Q: The target is the Arabidopsis thaliana F-box protein At1g48060: MKPQEEEEKNENMARKRSKSSSSLSIPLDIATDIFLRLPAKSVVRFSCVAKHWSSITTAPYFTNSFETRPNLLFFFKEADRFFVVTVPKPNRRPNESVSHTSSQILDSYQTPYPKHSCFTIKTESVHGLICFQRGTKPIVWNPTMRKFKPLRKPDKSWESLTVFLGYDPLERTHKVVAMPCDKASDECRILTLGSADQESWRTVKTNYKHHPSRGNRKNNYGPCRCINGVLYYLAEIDRHRLIGKFAFLGHSNVKNSLPMWVLEGEKKGEWSTYNFLPLSHYDRRLEFHFKLIGITNDGELIYVPNTVFKTFEVIYIDPIRKTFSLVKYEGVADKGFRQRNGLGEDKPLRGIQYSPNHVETLLSL

The starting nanobody, numbered sequentially, is: DVQLVESGGGLVQPGGSLRLSCVASGFTFSSYSMGWVRQAPGKGLEWVSDISYSGDTGYADSVKGRFAISRDNAKNTLYLQMNRLKPEDTAVYYCAAEIEITWSDEYEFDYAGQGTQVTVSS

Here is the predicted structure of the unmutated complex.
Amino acid sequence: MKPQEEEEKNENMARKRSKSSSSLSIPLDIATDIFLRLPAKSVVRFSCVAKHWSSITTAPYFTNSFETRPNLLFFFKEADRFFVVTVPKPNRRPNESVSHTSSQILDSYQTPYPKHSCFTIKTESVHGLICFQRGTKPIVWNPTMRKFKPLRKPDKSWESLTVFLGYDPLERTHKVVAMPCDKASDECRILTLGSADQESWRTVKTNYKHHPSRGNRKNNYGPCRCINGVLYYLAEIDRHRLIGKFAFLGHSNVKNSLPMWVLEGEKKGEWSTYNFLPLSHYDRRLEFHFKLIGITNDGELIYVPNTVFKTFEVIYIDPIRKTFSLVKYEGVADKGFRQRNGLGEDKPLRGIQYSPNHVETLLSL
Amino acid sequence: DVQLVESGGGLVQPGGSLRLSCVASGFTFSSYSMGWVRQAPGKGLEWVSDISYSGDTGYADSVKGRFAISRDNAKNTLYLQMNRLKPEDTAVYYCAAEIEITWSDEYEFDYAGQGTQVTVSS
């Protein structure tokens, strides 16, 4: 026995080590498939390990294929820091008309907040990006990659503007749209995000002189949405309010309903009205502490707290199935979160911004 | 018609105490988070304390341990007990419903009162 068998075992072990220790021993298509199944922060961490893996995760095929389930993003400012938290949307199939559940946060982080800057208005999250305004300067944010990208002012002569964010699924690019908001105009400025465009604003004529409507102070969402490459927003012509080409949630004088106008078909003037029960129908005690911020891609109404004291709760209402779901998210607003983040234990979290339907994207700004 | 009417302010020596009251009408008081903000002479608004609709409380660092907020939903009344008062507490105190802060650091409210003057001087 023995020297030959021992030598053969050692050679087999050396082969196994050689295969397992080399990143080039893993076929590219298998590595790609593995990475597509990981959380975004894991993909980013592995991309820092080797240039080979970074080339996989930055390739257009990978970034276009990588998309997580929609979740709820929220963020707030405290002192000179910017806090970002991501929570999962609950499963869409509760069989009960009323449920109270708990869930864990998905991720949280903080980053320095620029001095003298207040992001006054934000867009909805569109294909993983959010656009802010600092005065007349747009700033694009990728919460997943934790990057901000300031853009040039759309027009030096504009004193005020509203910014919209859209995504063109055919070009697979984001577009930033800016319109003056203090005077009606038939012009807007459009900027396509990406290195090939060099961040140039182009002028596009619209069919009408109009200006966008501002959002409600109590509801911090912008009155806009991008659906299949079409940007929908509220607008005003000659001080009359127009109901645009999107779902619009309003208040009604009828106590038992919350009206919503939904565009049916793409021919102009084809709208349907749906009436949904208000939050007070489900629980009157919650009506004034929670605000409606939007609708999930599955058609659920989302209500969030104005101020977060010691618990963070979000209400999801399916207005068709008439279900009510309250979710308590653990790992935020509690003592542990506050201590890790240098937040006061007795100071409520407020000024919170929310973005429903947020997906993670690896797009490099 | 919504009203928030503050009372209980006045002149007090340092180290003294005052109890502010705010009587609410025209809305369902028990469903609102309520609180106090103050404005010192020549300065902006400063948040002081909140109490949620469910009774959770919060305090600014400058008043924690000295001030106590409470509510009586049966009387539609919000209270602020202020102890060990300092000259720095001199301000007009406003009762407010659903205190929010914008991203431009401005305070917003669903409702606010006219304020009551608190003066702390020797």
């Amino acid at each position: 026995m023995k020297p030959q068998e021992e030598e053969e075992k050692n050679e087999n072990m050396a082969r196994k080590r050689s295969k397992s220790s080399s990143s080039l021993s893993i076929p590219l298509d298998i590595a790609t498939d593995i990475f597509l199944r990981l959380p975004a922060k894991s993909v980013v961490r592995f991309s820092c390990v080797a240039k080979h893996w970074s080339s996989i995760t930055t390739a257009p095929y990978f970034t276009n294929s990588f998309e997580t389930r929609p979740n709820l993003l929220f963020f707030f400012k405290e002192a000179d820091r910017f806090f970002v938290v991501t929570v999962p949307k609950p499963n869409r199939r509760p069989n009960e008309s009323v449920s109270h559940t708990s869930s864990q946060i998905l991720d949280s982080y903080q980053t320095p907040y620029p001095k003298h800057s207040c992001f006054t208005i934000k867009t909805e999250s569109v294909h993983g990006l959010i656009c802010f305004q600092r005065g007349t300067k747009p700033i694009v944010w990728n919460p997943t990659m934790r990057k901000f990208k300031p853009l040039r002012k759309p027009d030096k002569s504009w004193e005020s503007l509203t910014v919209f964010l859209g995504y063109d699924p055919l070009e697979r690019t984001h577009k930033v749209v800016a319109m003056p908001c203090d005077k009606a105009s038939d012009e807007c400025r459009i900027l396509t995000l990406g290195s090939a465009d060099q961040e140039s604003w182009r002028t596009v004529k619209t069919n009408y002189k109009h200006h966008p409507s501002r959002g409600n102070r109590k509801n911090n969402y912008g009155p806009c949405r991008c659906i299949n490459g079409v940007l929908y927003y509220l607008a005003e012509i000659d001080r009359h309010r127009l109901i645009g080409k999107f779902a619009f949630l309003g208040h009604s004088n009828v106590k038992n309903s919350l009206p919503m106008w939904v565009l049916e078909g793409e021919k102009k003037g084809e709208w349907s009205t749906y009436n949904f029960l208000p939050l007070s129908h489900y629980d009157r005690r919650l009506e004034f502490h929670f605000k409606l911020i939007g609708i999930t891609n599955d058609g659920e109404l989302i209500y969030v707290p104005n101020t977060v004291f010691k618990t963070f709760e979000v209400i999801y209402i399916d207005p068709i199935r008439k279900t009510f779901s309250l979710v308590k998210y653990e790992g935020v607003a509690d003592k542990g979160f506050r201590q890790r983040n240098g937040l006061g234990e007795d100071k409520p979290l407020r000024g919170i911004q929310y973005s429903p339907n947020h997906v993670e994207t690896l797009l490099s700004l | 018609d919504v009203q928030l009417v503050e009372s209980g302010g006045g002149l007090v020596q340092p180290g003294g105490s005052l109890r502010l009251s705010c009587v609410a009408s025209g809305f369902t008081f028990s469903s609102y988070s309520m609180g106090w903000v103050r404005q010192a002479p020549g300065k902006g608004l400063e948040w002081v304390s909140d109490i949620s609709y469910s009774g959770d409380t919060g305090y600014a660092d400058s008043v924690k341990g000295r001030f106590a907020i409470s509510r009586d939903n049966a009387k539609n009344t919000l209270y602020l007990q202020m102890n060990r008062l300092k000259p720095e507490d001199t301000a007009v105190y406003y009762c407010a419903a659903e205190i929010e802060i914008t991203w431009s650091d401005e305070y917003e409210f669903d409702y606010a009162g006219q304020g009551t003057q608190v003066t702390v001087s020797s």

A: All structures and outcomes here are computed predictions, not measurements.

Q: How does the nanobody mutation G58A fare?

A: Computed binding is about level. Neither version settles into a credible position on the target, so the starting design remains the parent.

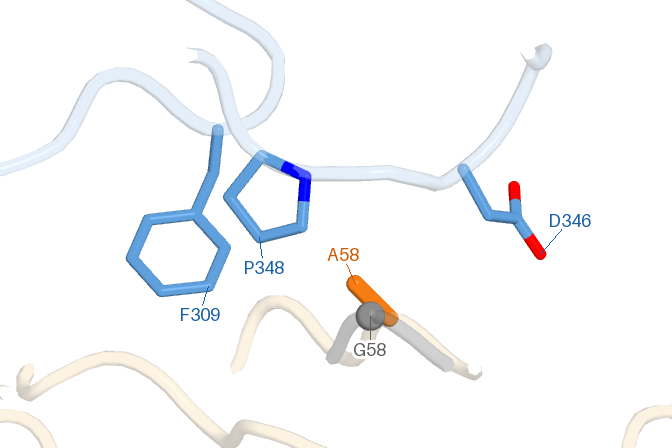
G58A near target F309, D346 and P348, with the old side chain gray, the new one orange and target residues blue. Only one of the repeated predictions is pictured each time, with dashes for its possible hydrogen bonds; a bond that most other predictions lack is treated as absent in the text.

Q: What about D105G/E106Y?

A: It does just as poorly in silico. Removing two acidic side chains still leaves the placement unresolved, and the parent stays.

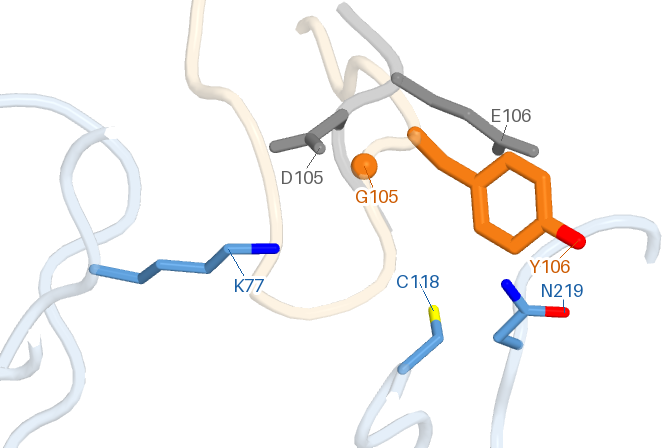
D105G/E106Y near target K77, C118 and N219.

Q: And S30D/E100Q/S104E?

A: A large predicted gain makes this the new parent. The nanobody now has a defined position, with Q100 hydrogen-bonding to target T307 and the N306 backbone. Binder D30 makes no lasting contact, and E104 only grazes target R217. That suggests a role for Q100, but the mutations arrive together and none can take the credit.

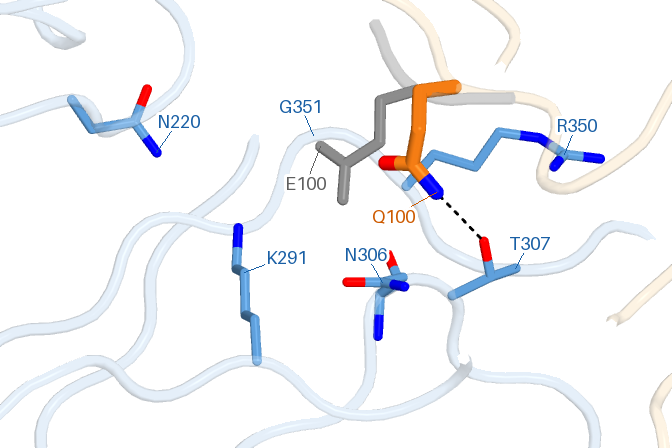
E100Q among target K291, N306, T307 and G351.

Q: What does S31F/Y32W/S52M/W103M do?

A: The candidate roughly ties by the score and is not kept. Binder F31 extends to target R284 and H289, while W32 and M52 keep their respective target partners, F288 and F309. Binder M103 occupies much of W103's aromatic pocket but misses target Y113, and binder S33 loses its contacts. Gains and losses may cancel.

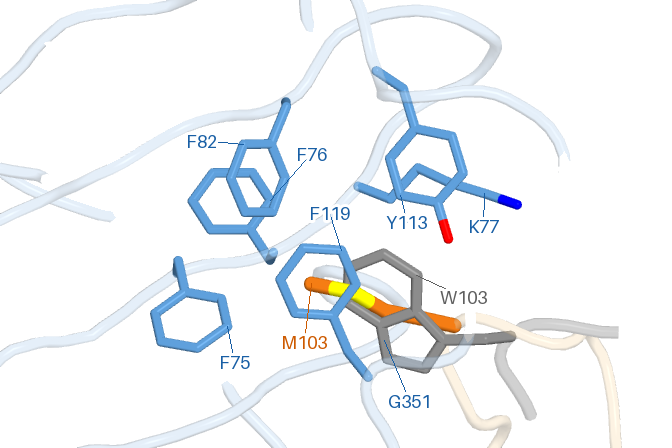
W103M among target F75, F76, F82, Y113 and F119.

Q: How about Q100E/E104D/D105N?

A: Computed binding goes down sharply, so the parent stands. Binder position 100 loses its hydrogen bonds, N105 gives up the salt bridge to target K77, and D104 settles against target C118. Any of these could contribute.

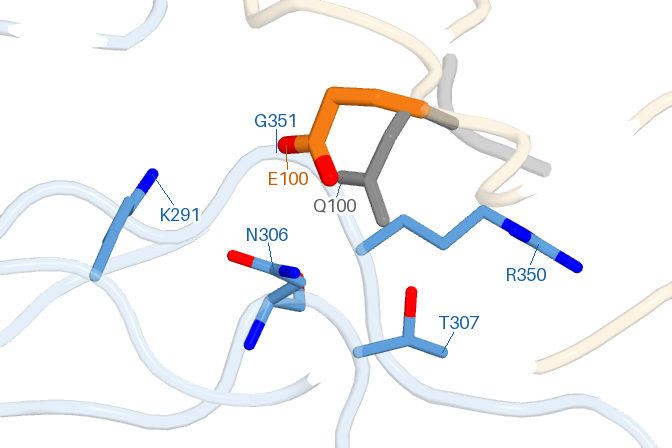
Q100E near target K291, N306, T307 and G351.

Q: What happens with T28Q/S31I/S33M/S52L?

A: It underperforms badly in silico and is dropped. In the parent, S31 lies against target R285 and F288, S33 hydrogen-bonds to target H289, and S33 and S52 touch target F309. The candidate has no reliable placement, perhaps because this surface cannot accommodate three bulkier, hydrophobic replacements at once.

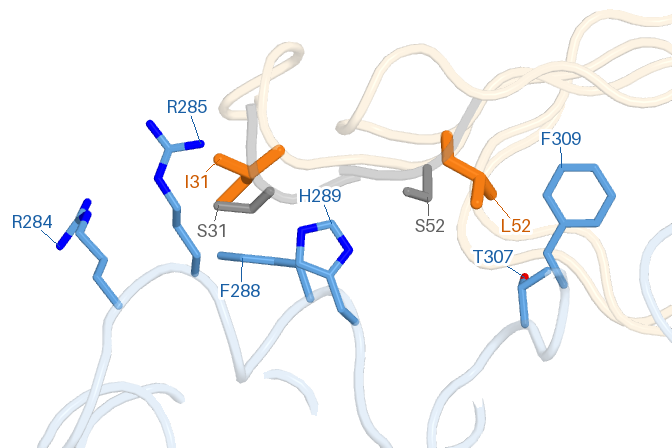
S31I/S52L near target R285, F288, H289 and F309.

Q: And D50E/E98Q/Q100E/D105G/Y107W?

A: This candidate is slightly superior by the score and becomes the parent. Binder W107 rests on target R350, where tyrosine had no steady partner; a broad ring suits arginine's flat, charged end. Binder E50 retains the salt bridge to that arginine, and position 98 switches its hydrogen bond from target N306 to the F288 backbone. Losing the hydrogen bonds of binder Q100 and the salt bridge of D105 may offset some benefit.

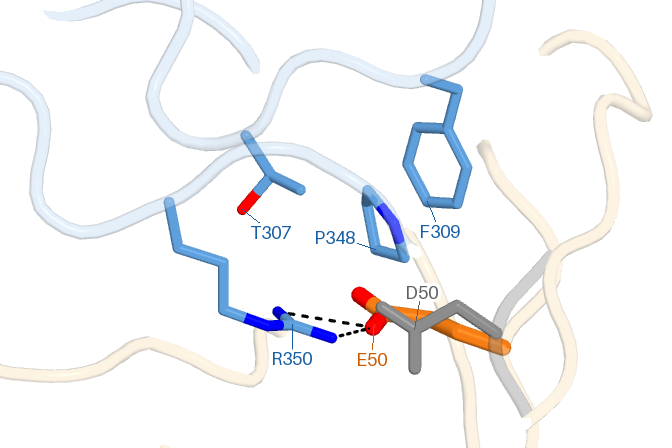
D50E beside target F309, P348 and R350.

Q: What does E100Q do alone?

A: Predicted binding hardly moves, and E100 stays. Glutamine adds a hydrogen bond to target T307, but packing by binder W47 and Q98 is lost. Charge at position 100 seems unimportant in this parent.

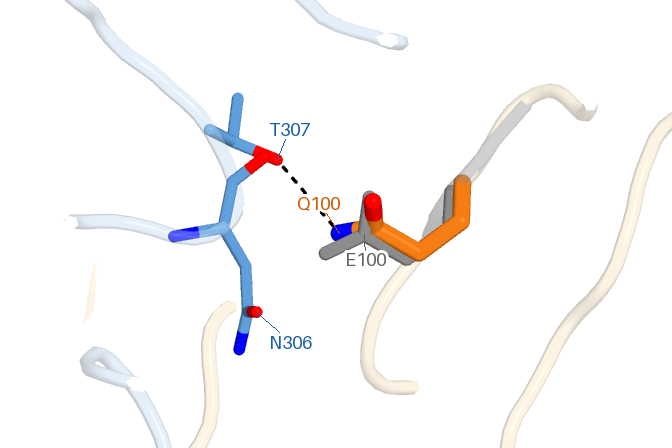
E100Q beside target N306 and T307.

Q: How does Y32L/Q98F compare?

A: It is predicted to weaken binding and is discarded. Both new side chains still touch target F288, but phenylalanine cannot make glutamine's hydrogen bond to that residue's backbone. Binder Y53 also loses its hold on target R285. Either mutation could be responsible.

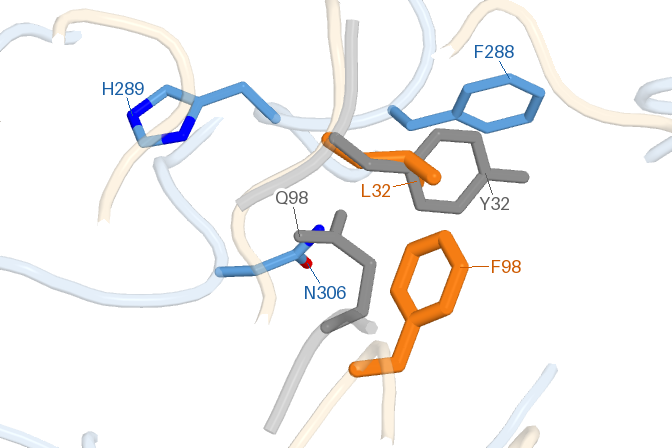
Y32L/Q98F near target F288, H289 and N306.

Q: And Q98H?

A: It is about even in silico, leaving the parent unchanged. Histidine hydrogen-bonds to target N306 instead of the F288 backbone. Binder position 98 may therefore want a polar side chain more than one particular partner.

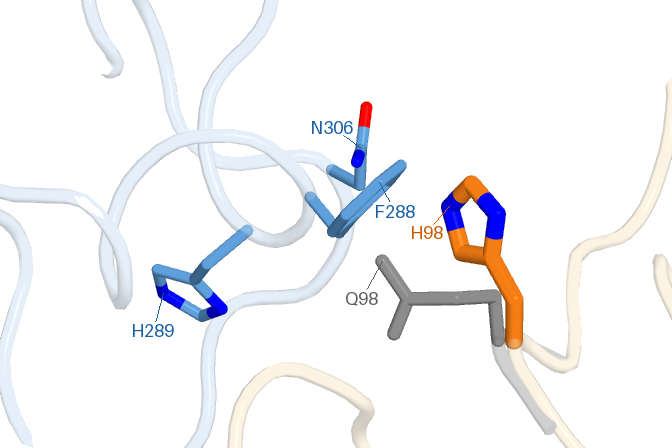
Q98H near target F288, H289 and N306.

Q: What comes of E50D/T57K?

A: Computed binding goes up, and both mutations carry forward. The shorter D50 still meets target F309 and R350, while K57, like the threonine before it, only skims the target. Elsewhere, binder S33 and the S31 backbone gain hydrogen bonds to target H289, and binder D56 leans on target K310. The benefit may come indirectly, through a small shift in seating.

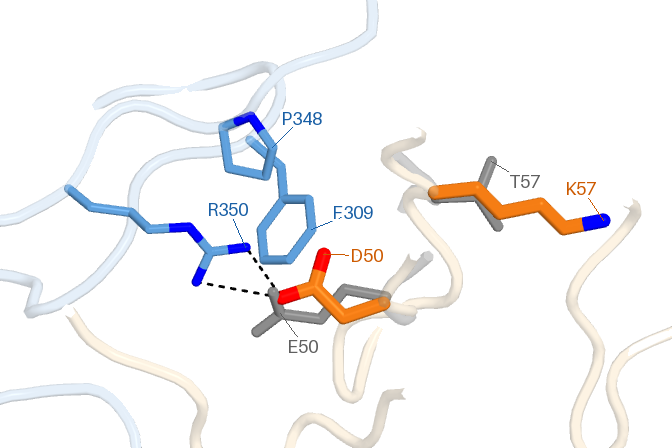
E50D/T57K near target F309, P348 and R350.

Q: What about S52L?

A: There is no clear predicted change, so serine stays. Leucine reaches target T307 as well as F309, but the new hydrogen bonds to target H289 vanish, possibly an even trade.

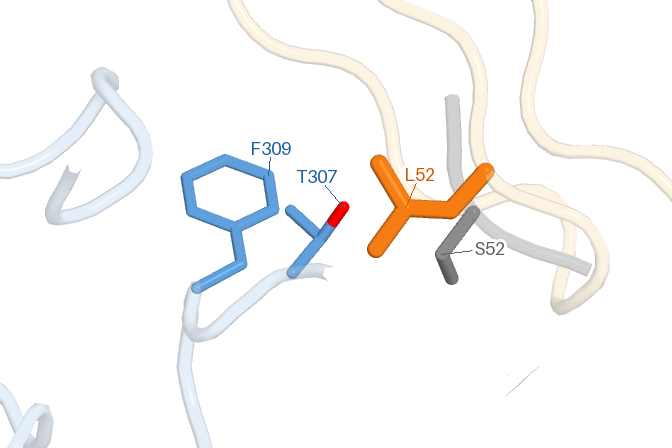
S52L beside target T307 and F309.

Q: And K57T/E100Q?

A: The score is much the same, and the parent is retained. Either residue at binder position 57 hardly reaches the target. Q100 keeps the contacts with target N306 and T307 but lacks the hydrogen bond to the G351 backbone. This hints that E50D mattered more than T57K earlier, though it does not isolate it.

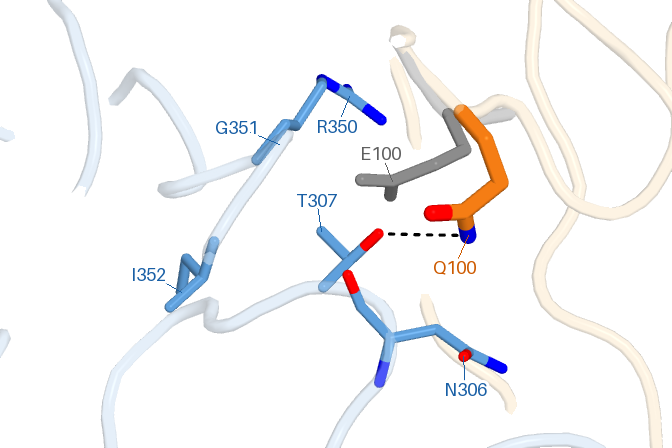
E100Q among target N306, T307, R350 and G351.

Q: How does E104W fare?

A: It brings a large predicted loss and is rejected. Glutamate only brushes target T120 and K218, whereas tryptophan presses against C118, T120 and R217. Meanwhile binder S31 and S33 lose their hydrogen bonds to target H289, so the added contact may pull the nanobody out of position. The much inferior candidate containing E104D also touched target C118, suggesting that bulk and charge may not be the whole explanation.

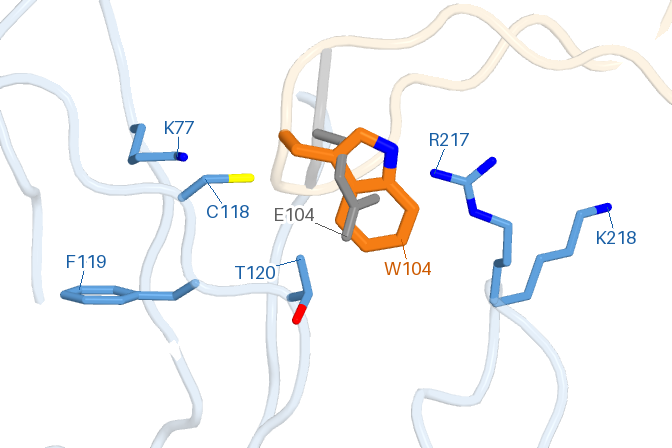
E104W among target C118, T120, R217 and K218.

Q: Which design is best overall?

A: The one formed at E50D/T57K, which differs from the start by S30D/T57K/E98Q/S104E/D105G/Y107W. It far outperforms the start in silico, although its modelled interface is only moderately certain.

Its sequence is: DVQLVESGGGLVQPGGSLRLSCVASGFTFDSYSMGWVRQAPGKGLEWVSDISYSGDKGYADSVKGRFAISRDNAKNTLYLQMNRLKPEDTAVYYCAAQIEITWEGEWEFDYAGQGTQVTVSS

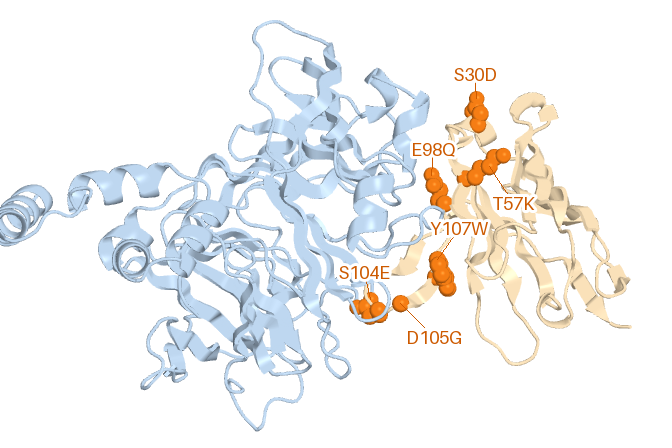
The whole complex, with the target pale blue, the binder pale orange and side chains that differ from the start as orange spheres.

Q: What does this target want from a binder?

A: The predictions favor a large hydrophobic residue at binder position 103, with tryptophan filling the pocket of target F75, F76, F82 and Y113. Target R350 takes an acid at binder position 50, probably best as aspartate, with packing from binder W47, I101 and W107. Further salt bridges join binder D30, D56 and K64 to target R284, K310 and D346, respectively.

They also favor hydrogen-bonding side chains near target F288, N306 and T307: glutamine or histidine at binder position 98, and glutamate or glutamine at 100. Small serines at binder positions 31 and 33 suit target H289, while 52 tolerates something larger. The models argue against tryptophan at 104, the combinations Y32L/Q98F and Q100E/E104D/D105N, and making 31, 33 and 52 bulky together. Extra contact alone does not ensure stronger predicted binding.